# Substitutions in a minibinder against a TfoX N-terminal domain-containing protein

The target was a TfoX N-terminal domain-containing protein from Microbacteriaceae.

Target sequence: MTDSPSVAFDLLTTQLLDDPDLDVSVTVTGLHVRGRLFAYLDDDALVVDLPRSRAADLVERGVAAPVVAGRAEPKGSWVSIADAEDWPELASEAHQFVGEPAVGMDS

Starting binder sequence: SVEGLSPEERAVFAKMAALREEFIGYEDDIVREYAESGGAISEEEHREQIDGLDDIYARHYLRLAEELRRVAAQ

Backbone model:
Amino acid sequence: MTDSPSVAFDLLTTQLLDDPDLDVSVTVTGLHVRGRLFAYLDDDALVVDLPRSRAADLVERGVAAPVVAGRAEPKGSWVSIADAEDWPELASEAHQFVGEPAVGMDS
Amino acid sequence: SVEGLSPEERAVFAKMAALREEFIGYEDDIVREYAESGGAISEEEHREQIDGLDDIYARHYLRLAEELRRVAAQ
Repeated sequence: MTDSPSVAFDLLTTQLLDDPDLDVSVTVTGLHVRGRLFAYLDDDALVVDLPRSRAADLVERGVAAPVVAGRAEPKGSWVSIADAEDWPELASEAHQFVGEPAVGMDS
Repeated sequence: SVEGLSPEERAVFAKMAALREEFIGYEDDIVREYAESGGAISEEEHREQIDGLDDIYARHYLRLAEELRRVAAQ
């Protein structure tokens, strides 16, 4: 994808909003699921809140870079993803992770 | 790549991008003013400024997202 990062992020945002069952909302600070921030654009990279083990694996493989101080306290770990081709998959993972109930989850 | 988008869809995406850039600029101004205030702006007041901006942005963005769905269904 050679479009600007802002356009790529807006495409991602629109794809997520297309399914109302996902409970995604957008603010100037980023993408929220049920009021919790799970993804945002910082300069040219997507920052996502992922499970700590997943985030660490992505950093080790060079897919992501660690983020020490994100815009909000993460459920797991913030990581920064520079390659827009990876954004749809990783944002979906963050959405699912952050959107899961922390306690008393029931199907 | 934005393959498969109609001219109408691309126009709405351009509006979304412009809206985002504008409101990021407003947020940056609020953050800078808070940092430079020397304590004259309280943490609570700062938080209220950011929350207010977020609400305005989200309303405009969702209106554009609805427009996108409408033009995509044509």

Every structure here was predicted, and every binding outcome was inferred from those models rather than measured.

## 1. Ala65 to Leu

Changing Ala65 to Leu in the binder's second helix gave a candidate that ranked far worse than the starting design. Alanine had only grazed target Leu17, and with leucine the binder could not be placed reliably on the target. The larger side chain may have lacked room against the target's helix.

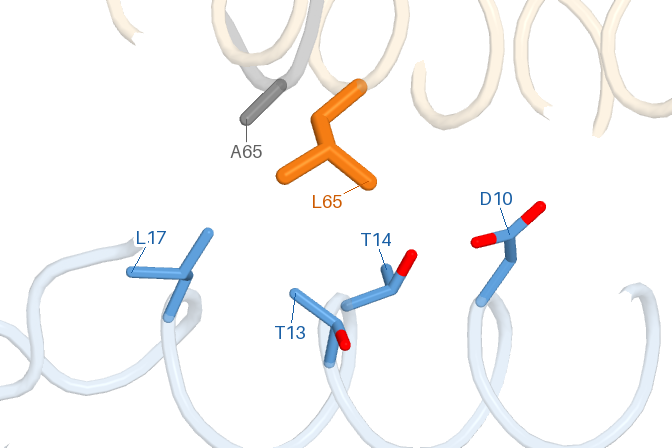
Binder Ala65 to Leu, with the old side chain in gray, the new one in orange, and target Asp10, Thr13, Thr14 and Leu17 in blue. Each close-up shows one of several predicted models, with close polar atoms joined by dashes; the text goes by what most predictions agree on, which may be fewer bonds.

## 2. Arg69 to Gly

Arg69 to Gly, near the end of the binder's second helix, scored far below the starting design. The arginine had rested against target Asp18, and without it the binding mode became uncertain. Glycine removed a positive charge beside an acidic residue and may also have loosened the helix.

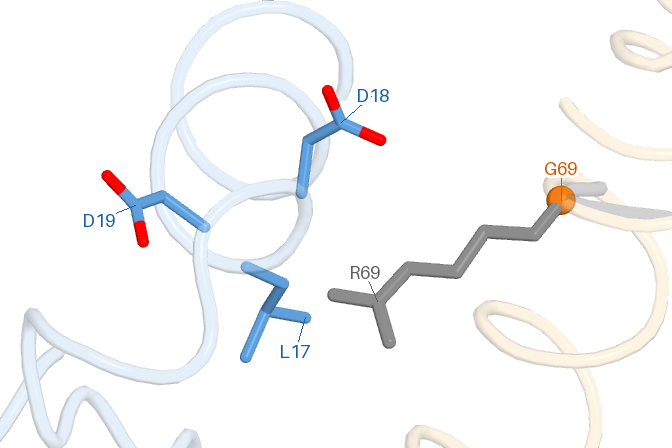
Binder Arg69 to Gly, overlaid on the earlier pose beside target Leu17, Asp18 and Asp19.

## 3. Tyr61 to Lys

In the binder's second helix, Tyr61 to Lys was predicted to diminish binding greatly relative to the start. The tyrosine had covered target Thr13, Leu17 and Val26, whereas the lysine candidate yielded no dependable complex. This largely nonpolar patch probably suited a broad aromatic ring better than a flexible, charged chain.

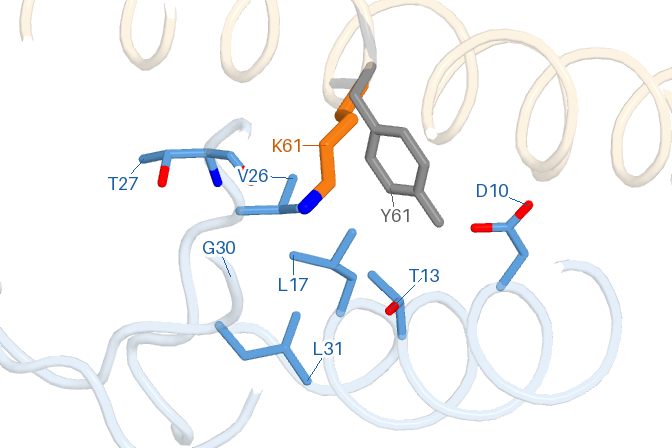
Binder Tyr61 to Lys, overlaid on the earlier pose near target Asp10, Thr13, Leu17 and Val26.

## 4. Arg69 to Met

The candidate carrying binder Arg69 to Met ranked far worse than the starting design. Arginine's contact with target Asp18 gave way to an uncertain placement of the whole binder. Methionine is long and favors helices, yet it fared poorly just as glycine had, which suggested that arginine's charged end mattered.

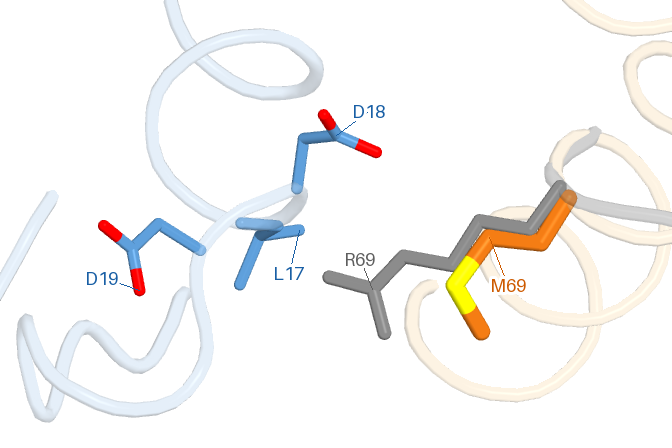
Binder Arg69 to Met, superimposed on the earlier pose with target Leu17, Asp18 and Asp19.

## 5. Ala18 to Gln

Ala18 to Gln, in the binder's first helix, was predicted to be very harmful to the starting design. The alanine had made no consistent contact with the target, yet the candidate could not be positioned with confidence. The contacts did not explain this result.

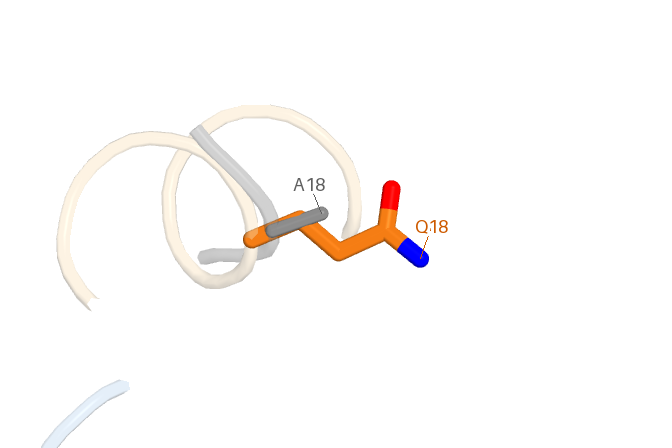
Binder Ala18 to Gln, overlaid on the earlier pose, with no target residue close enough to show.

## 6. Arg20 to Phe

With Arg20 to Phe in its first helix, the binder scored far below the start. Arginine had lain against target Phe9, and the substitution left no trustworthy pose. Although two aromatic rings can pair well, the nearby target Ser6 and Asp10 may have favored a polar, positively charged partner.

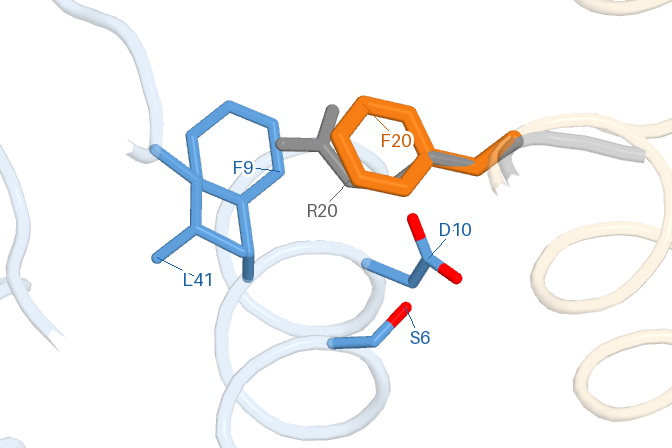
Binder Arg20 to Phe, overlaid on the earlier pose among target Ser6, Phe9, Asp10 and Leu41.

## 7. Ala17 to Leu

Ala17 to Leu in the binder's first helix ranked far worse than the starting design. The alanine's backbone had formed a hydrogen bond to target Asp10, while the leucine candidate had no well-defined binding mode. A branched, nonpolar side chain may have been a poor match for this polar spot.

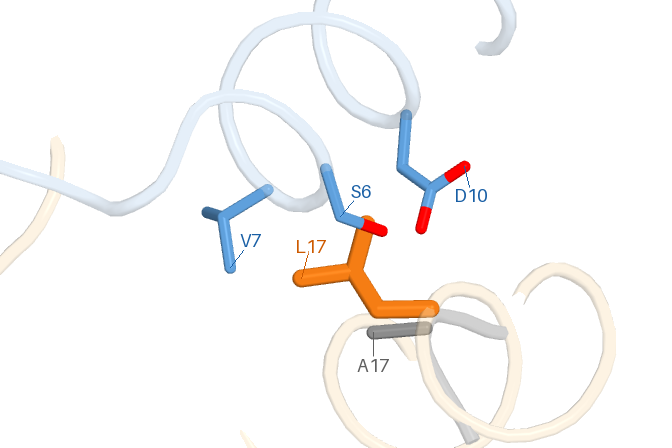
Binder Ala17 to Leu, superimposed on the earlier pose near target Ser6, Val7 and Asp10.

## 8. Phe13 to Asn

Changing Phe13 to Asn in the binder's first helix was predicted to diminish binding, and the starting design remained the current lead. The ring had leaned on target Asp10 and Leu11, and with asparagine the complex was uncertain. The small polar amide probably could not replace the ring's nonpolar surface.

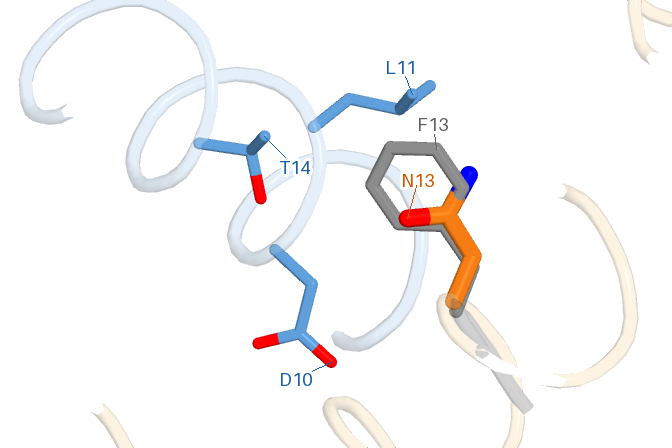
Binder Phe13 to Asn, overlaid on the earlier pose beside target Asp10, Leu11 and Thr14.

## 9. Val2 to Lys

Val2 to Lys, in the binder's N-terminal loop, ranked far better than the starting design and became the current lead. Valine had touched target Asp3 and Leu11, but lysine made no lasting contact with the target.

The new contacts appeared elsewhere. Binder Phe13 reached target Val7, binder Asp54 formed a hydrogen bond to the backbone of target Val28, and binder Ala58 met target Val26. Binder Arg20, meanwhile, left target Phe9. One possible reading was that a water-loving lysine released the loop from the target and let the helices settle better. Lys2 was carried forward.

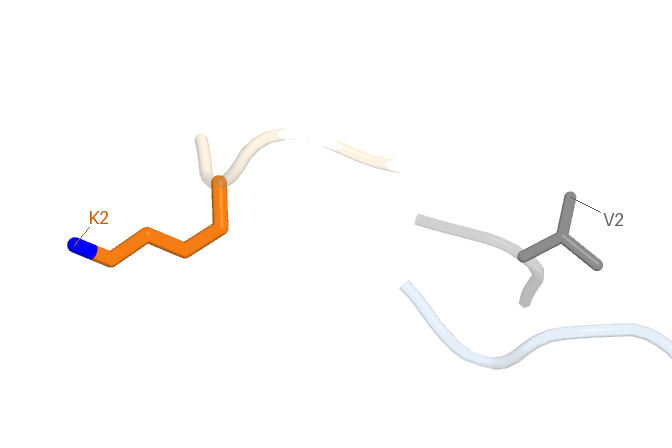
Binder Val2 to Lys, with the old binder overlaid on the new pose and no target residue near enough to show.

## 10. Tyr57 to Gln

Tyr57 to Gln in the binder's second helix scored far below the current lead. The tyrosine had pressed against target Thr27 and Val28, where a strand ran into a loop, and the glutamine candidate could not be placed reliably. Glutamine can form hydrogen bonds too, so the missing ring surface was the likelier cause.

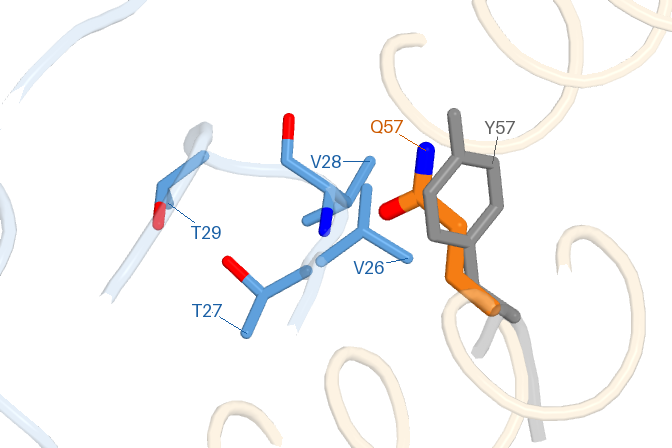
Binder Tyr57 to Gln, overlaid on the earlier pose along target Val26, Thr27, Val28 and Thr29.

## 11. Arg20 to Lys

Binder Arg20 to Lys was predicted to be very harmful to the current lead. In that design, arginine made a hydrogen bond to target Ser6 and a salt bridge with target Asp10, whereas lysine held no persistent target contact. Positive charge alone was apparently insufficient. Arginine's flat guanidinium group can donate hydrogen bonds to neighboring partners at once, in a geometry that neither lysine nor phenylalanine reproduces.

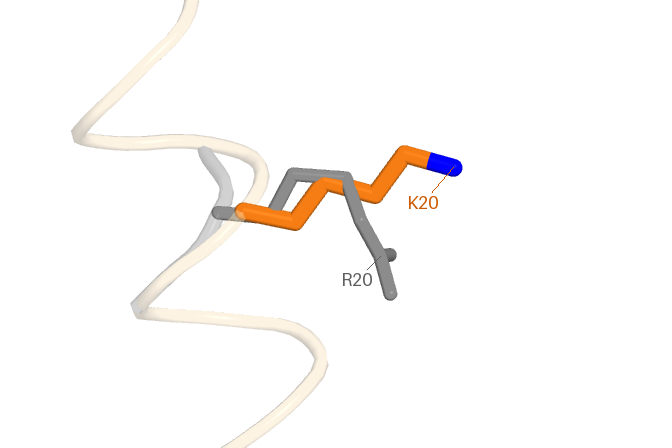
Binder Arg20 to Lys, with the old binder superimposed on the new pose and no target residue within drawing distance.

## 12. Asp54 to His

The candidate with Asp54 to His in the binder's second helix ranked far worse than the current lead. Aspartate had touched target Thr27 and hydrogen-bonded to the backbone of target Val28, while histidine left the pose in doubt. A compact carboxylate readily accepts a hydrogen bond from a backbone amide, and the bulkier ring probably could not take its place.

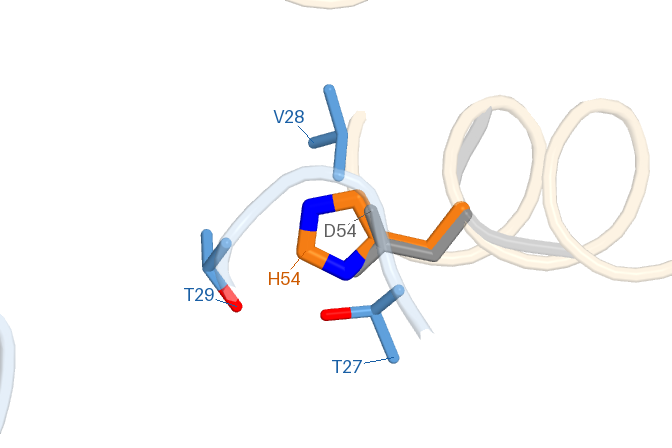
Binder Asp54 to His, overlaid on the earlier pose beside target Thr27, Val28 and Thr29.

## 13. Phe13 to Leu

Relative to the current lead, binder Phe13 to Leu was predicted to diminish binding sharply. Phenylalanine had spanned Val7, Asp10 and Leu11 on the target's helix, and leucine produced no reliable complex. Together with the asparagine result, this suggested that the ring's size and shape mattered beyond its hydrophobicity.

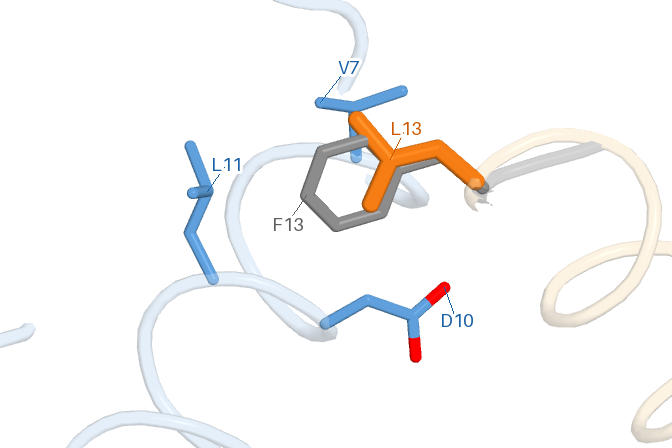
Binder Phe13 to Leu, superimposed on the earlier pose with target Val7, Asp10 and Leu11.

## 14. Ala17 to Arg

Binder Ala17 to Arg scored far above the current lead and replaced it. Alanine had only brushed target Ser6 and Asp10, whereas arginine settled against that serine. Elsewhere, binder Ala58 eased away from target Val26.

Size alone seemed an unlikely explanation, since leucine had fared badly here, albeit before Lys2 was present. A long, flexible side chain with a polar tip may have suited this end of the target's helix, although no salt bridge from it was seen. Arg17 was carried forward alongside Lys2.

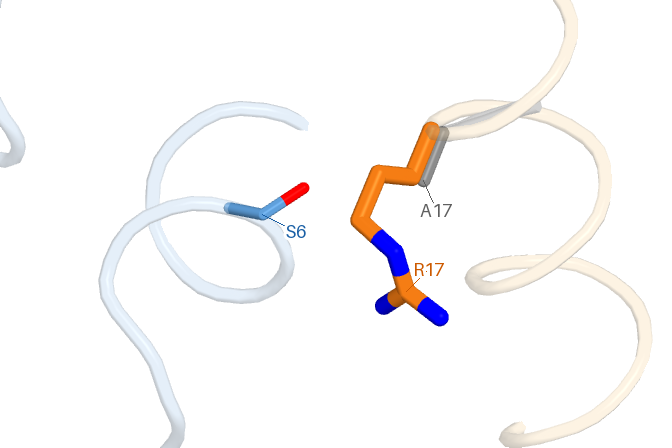
Binder Ala17 to Arg next to target Ser6.

## 15. Ala58 to Gln

Ala58 to Gln in the binder's second helix ranked about level with the current lead and was not kept. Alanine had made only glancing contact with target Val26, while glutamine hydrogen-bonded to that residue's backbone. Binder Ile24 also gained contact with target Val28, but binder Asp54 lost its hydrogen bond there. The gains and the loss may have canceled out.

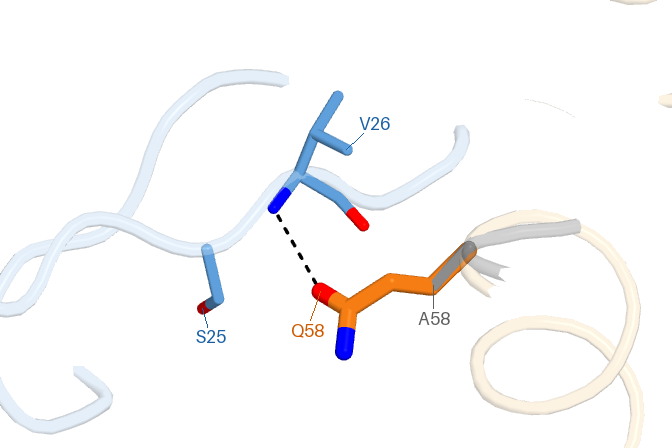
Binder Ala58 to Gln beside target Ser25 and Val26.

## 16. Glu27 to Asp

Changing Glu27 to Asp in the binder's first helix gave a candidate that scored far below the current lead. Glutamate had rested on target Val28, but aspartate made no sustained contact and the binder shifted. Binder Phe23 and Asp54 lost, respectively, their packing and their hydrogen bond with target Val28, and binder Tyr61 no longer lay against target Asp10. Because the charge was unchanged, shorter reach or aspartate's weaker helix preference was the likely cause.

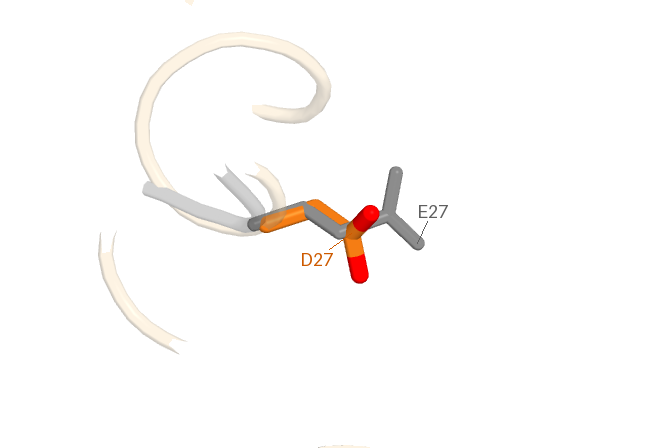
Binder Glu27 to Asp, with the old binder overlaid on the new pose and no target residue close enough to appear.

## 17. Leu62 to Trp

Leu62 to Trp in the binder's second helix was predicted to be harmless, ranking about the same as the current lead, and was not adopted. Both side chains lay against target Leu17. The position apparently had room for a larger hydrophobic group but gained little from it.

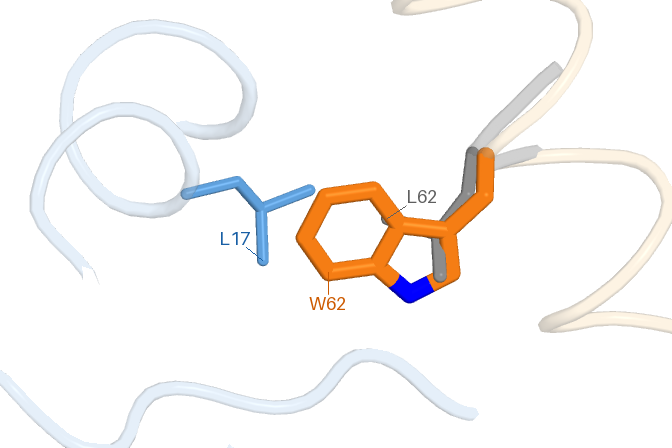
Binder Leu62 to Trp beside target Leu17.

## The final design

The best design overall was candidate 14, which combined Val2 to Lys with Ala17 to Arg. It ranked far better than the start, and its interface was predicted with confidence.

Final binder sequence: SKEGLSPEERAVFAKMRALREEFIGYEDDIVREYAESGGAISEEEHREQIDGLDDIYARHYLRLAEELRRVAAQ

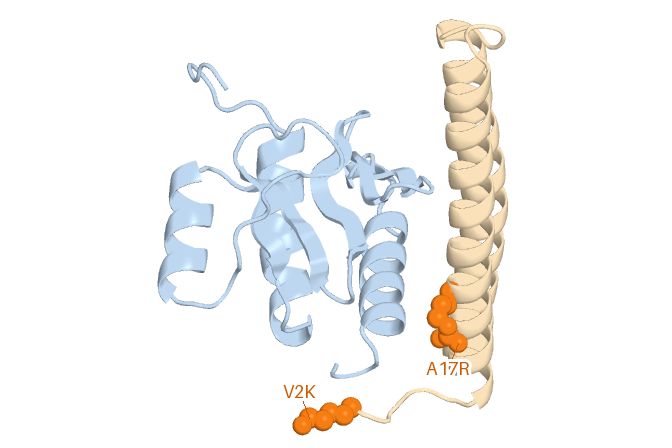
The final complex, with the target in pale blue, the binder in pale orange and the substituted side chains, Lys2 and Arg17, as orange spheres.

## What the predictions favored for this target

Along the target's helix, the predictions favored a mix of aromatic rings and arginines. Binder Phe13 covered target Val7, Asp10 and Leu11. Binder Tyr61 hydrogen-bonded to target Asp10 and stretched across target Thr13, Leu17 and Val26. Binder Arg20 and Arg69 formed salt bridges with target Asp10 and Asp18, respectively, while binder Arg17 and Arg20 both engaged target Ser6.

Around target Thr27 and Val28, the models preferred a ring at binder position 57, an aspartate at 54 to bond with the target's backbone, and the full length of glutamate at 27. Binder Phe23 and Leu53 also touched this patch, as binder Met16 and Leu68 did the target's helix, but none of these was varied. At binder position 2, a lysine free of the target was favored over a valine that touched it. Binder positions 58 and 62 tolerated glutamine and tryptophan, respectively, without clear benefit.

The predictions argued against leucine at binder positions 17 and 65, glutamine at 18, and trading the rings at 13, 57 and 61 for nonaromatic side chains. They also disfavored removing the charge of binder Arg20 or Arg69. Even substitutions that kept the charge, Arg20 to Lys and Glu27 to Asp, ranked far worse, so the favored side chains appeared to need matching reach and shape as well.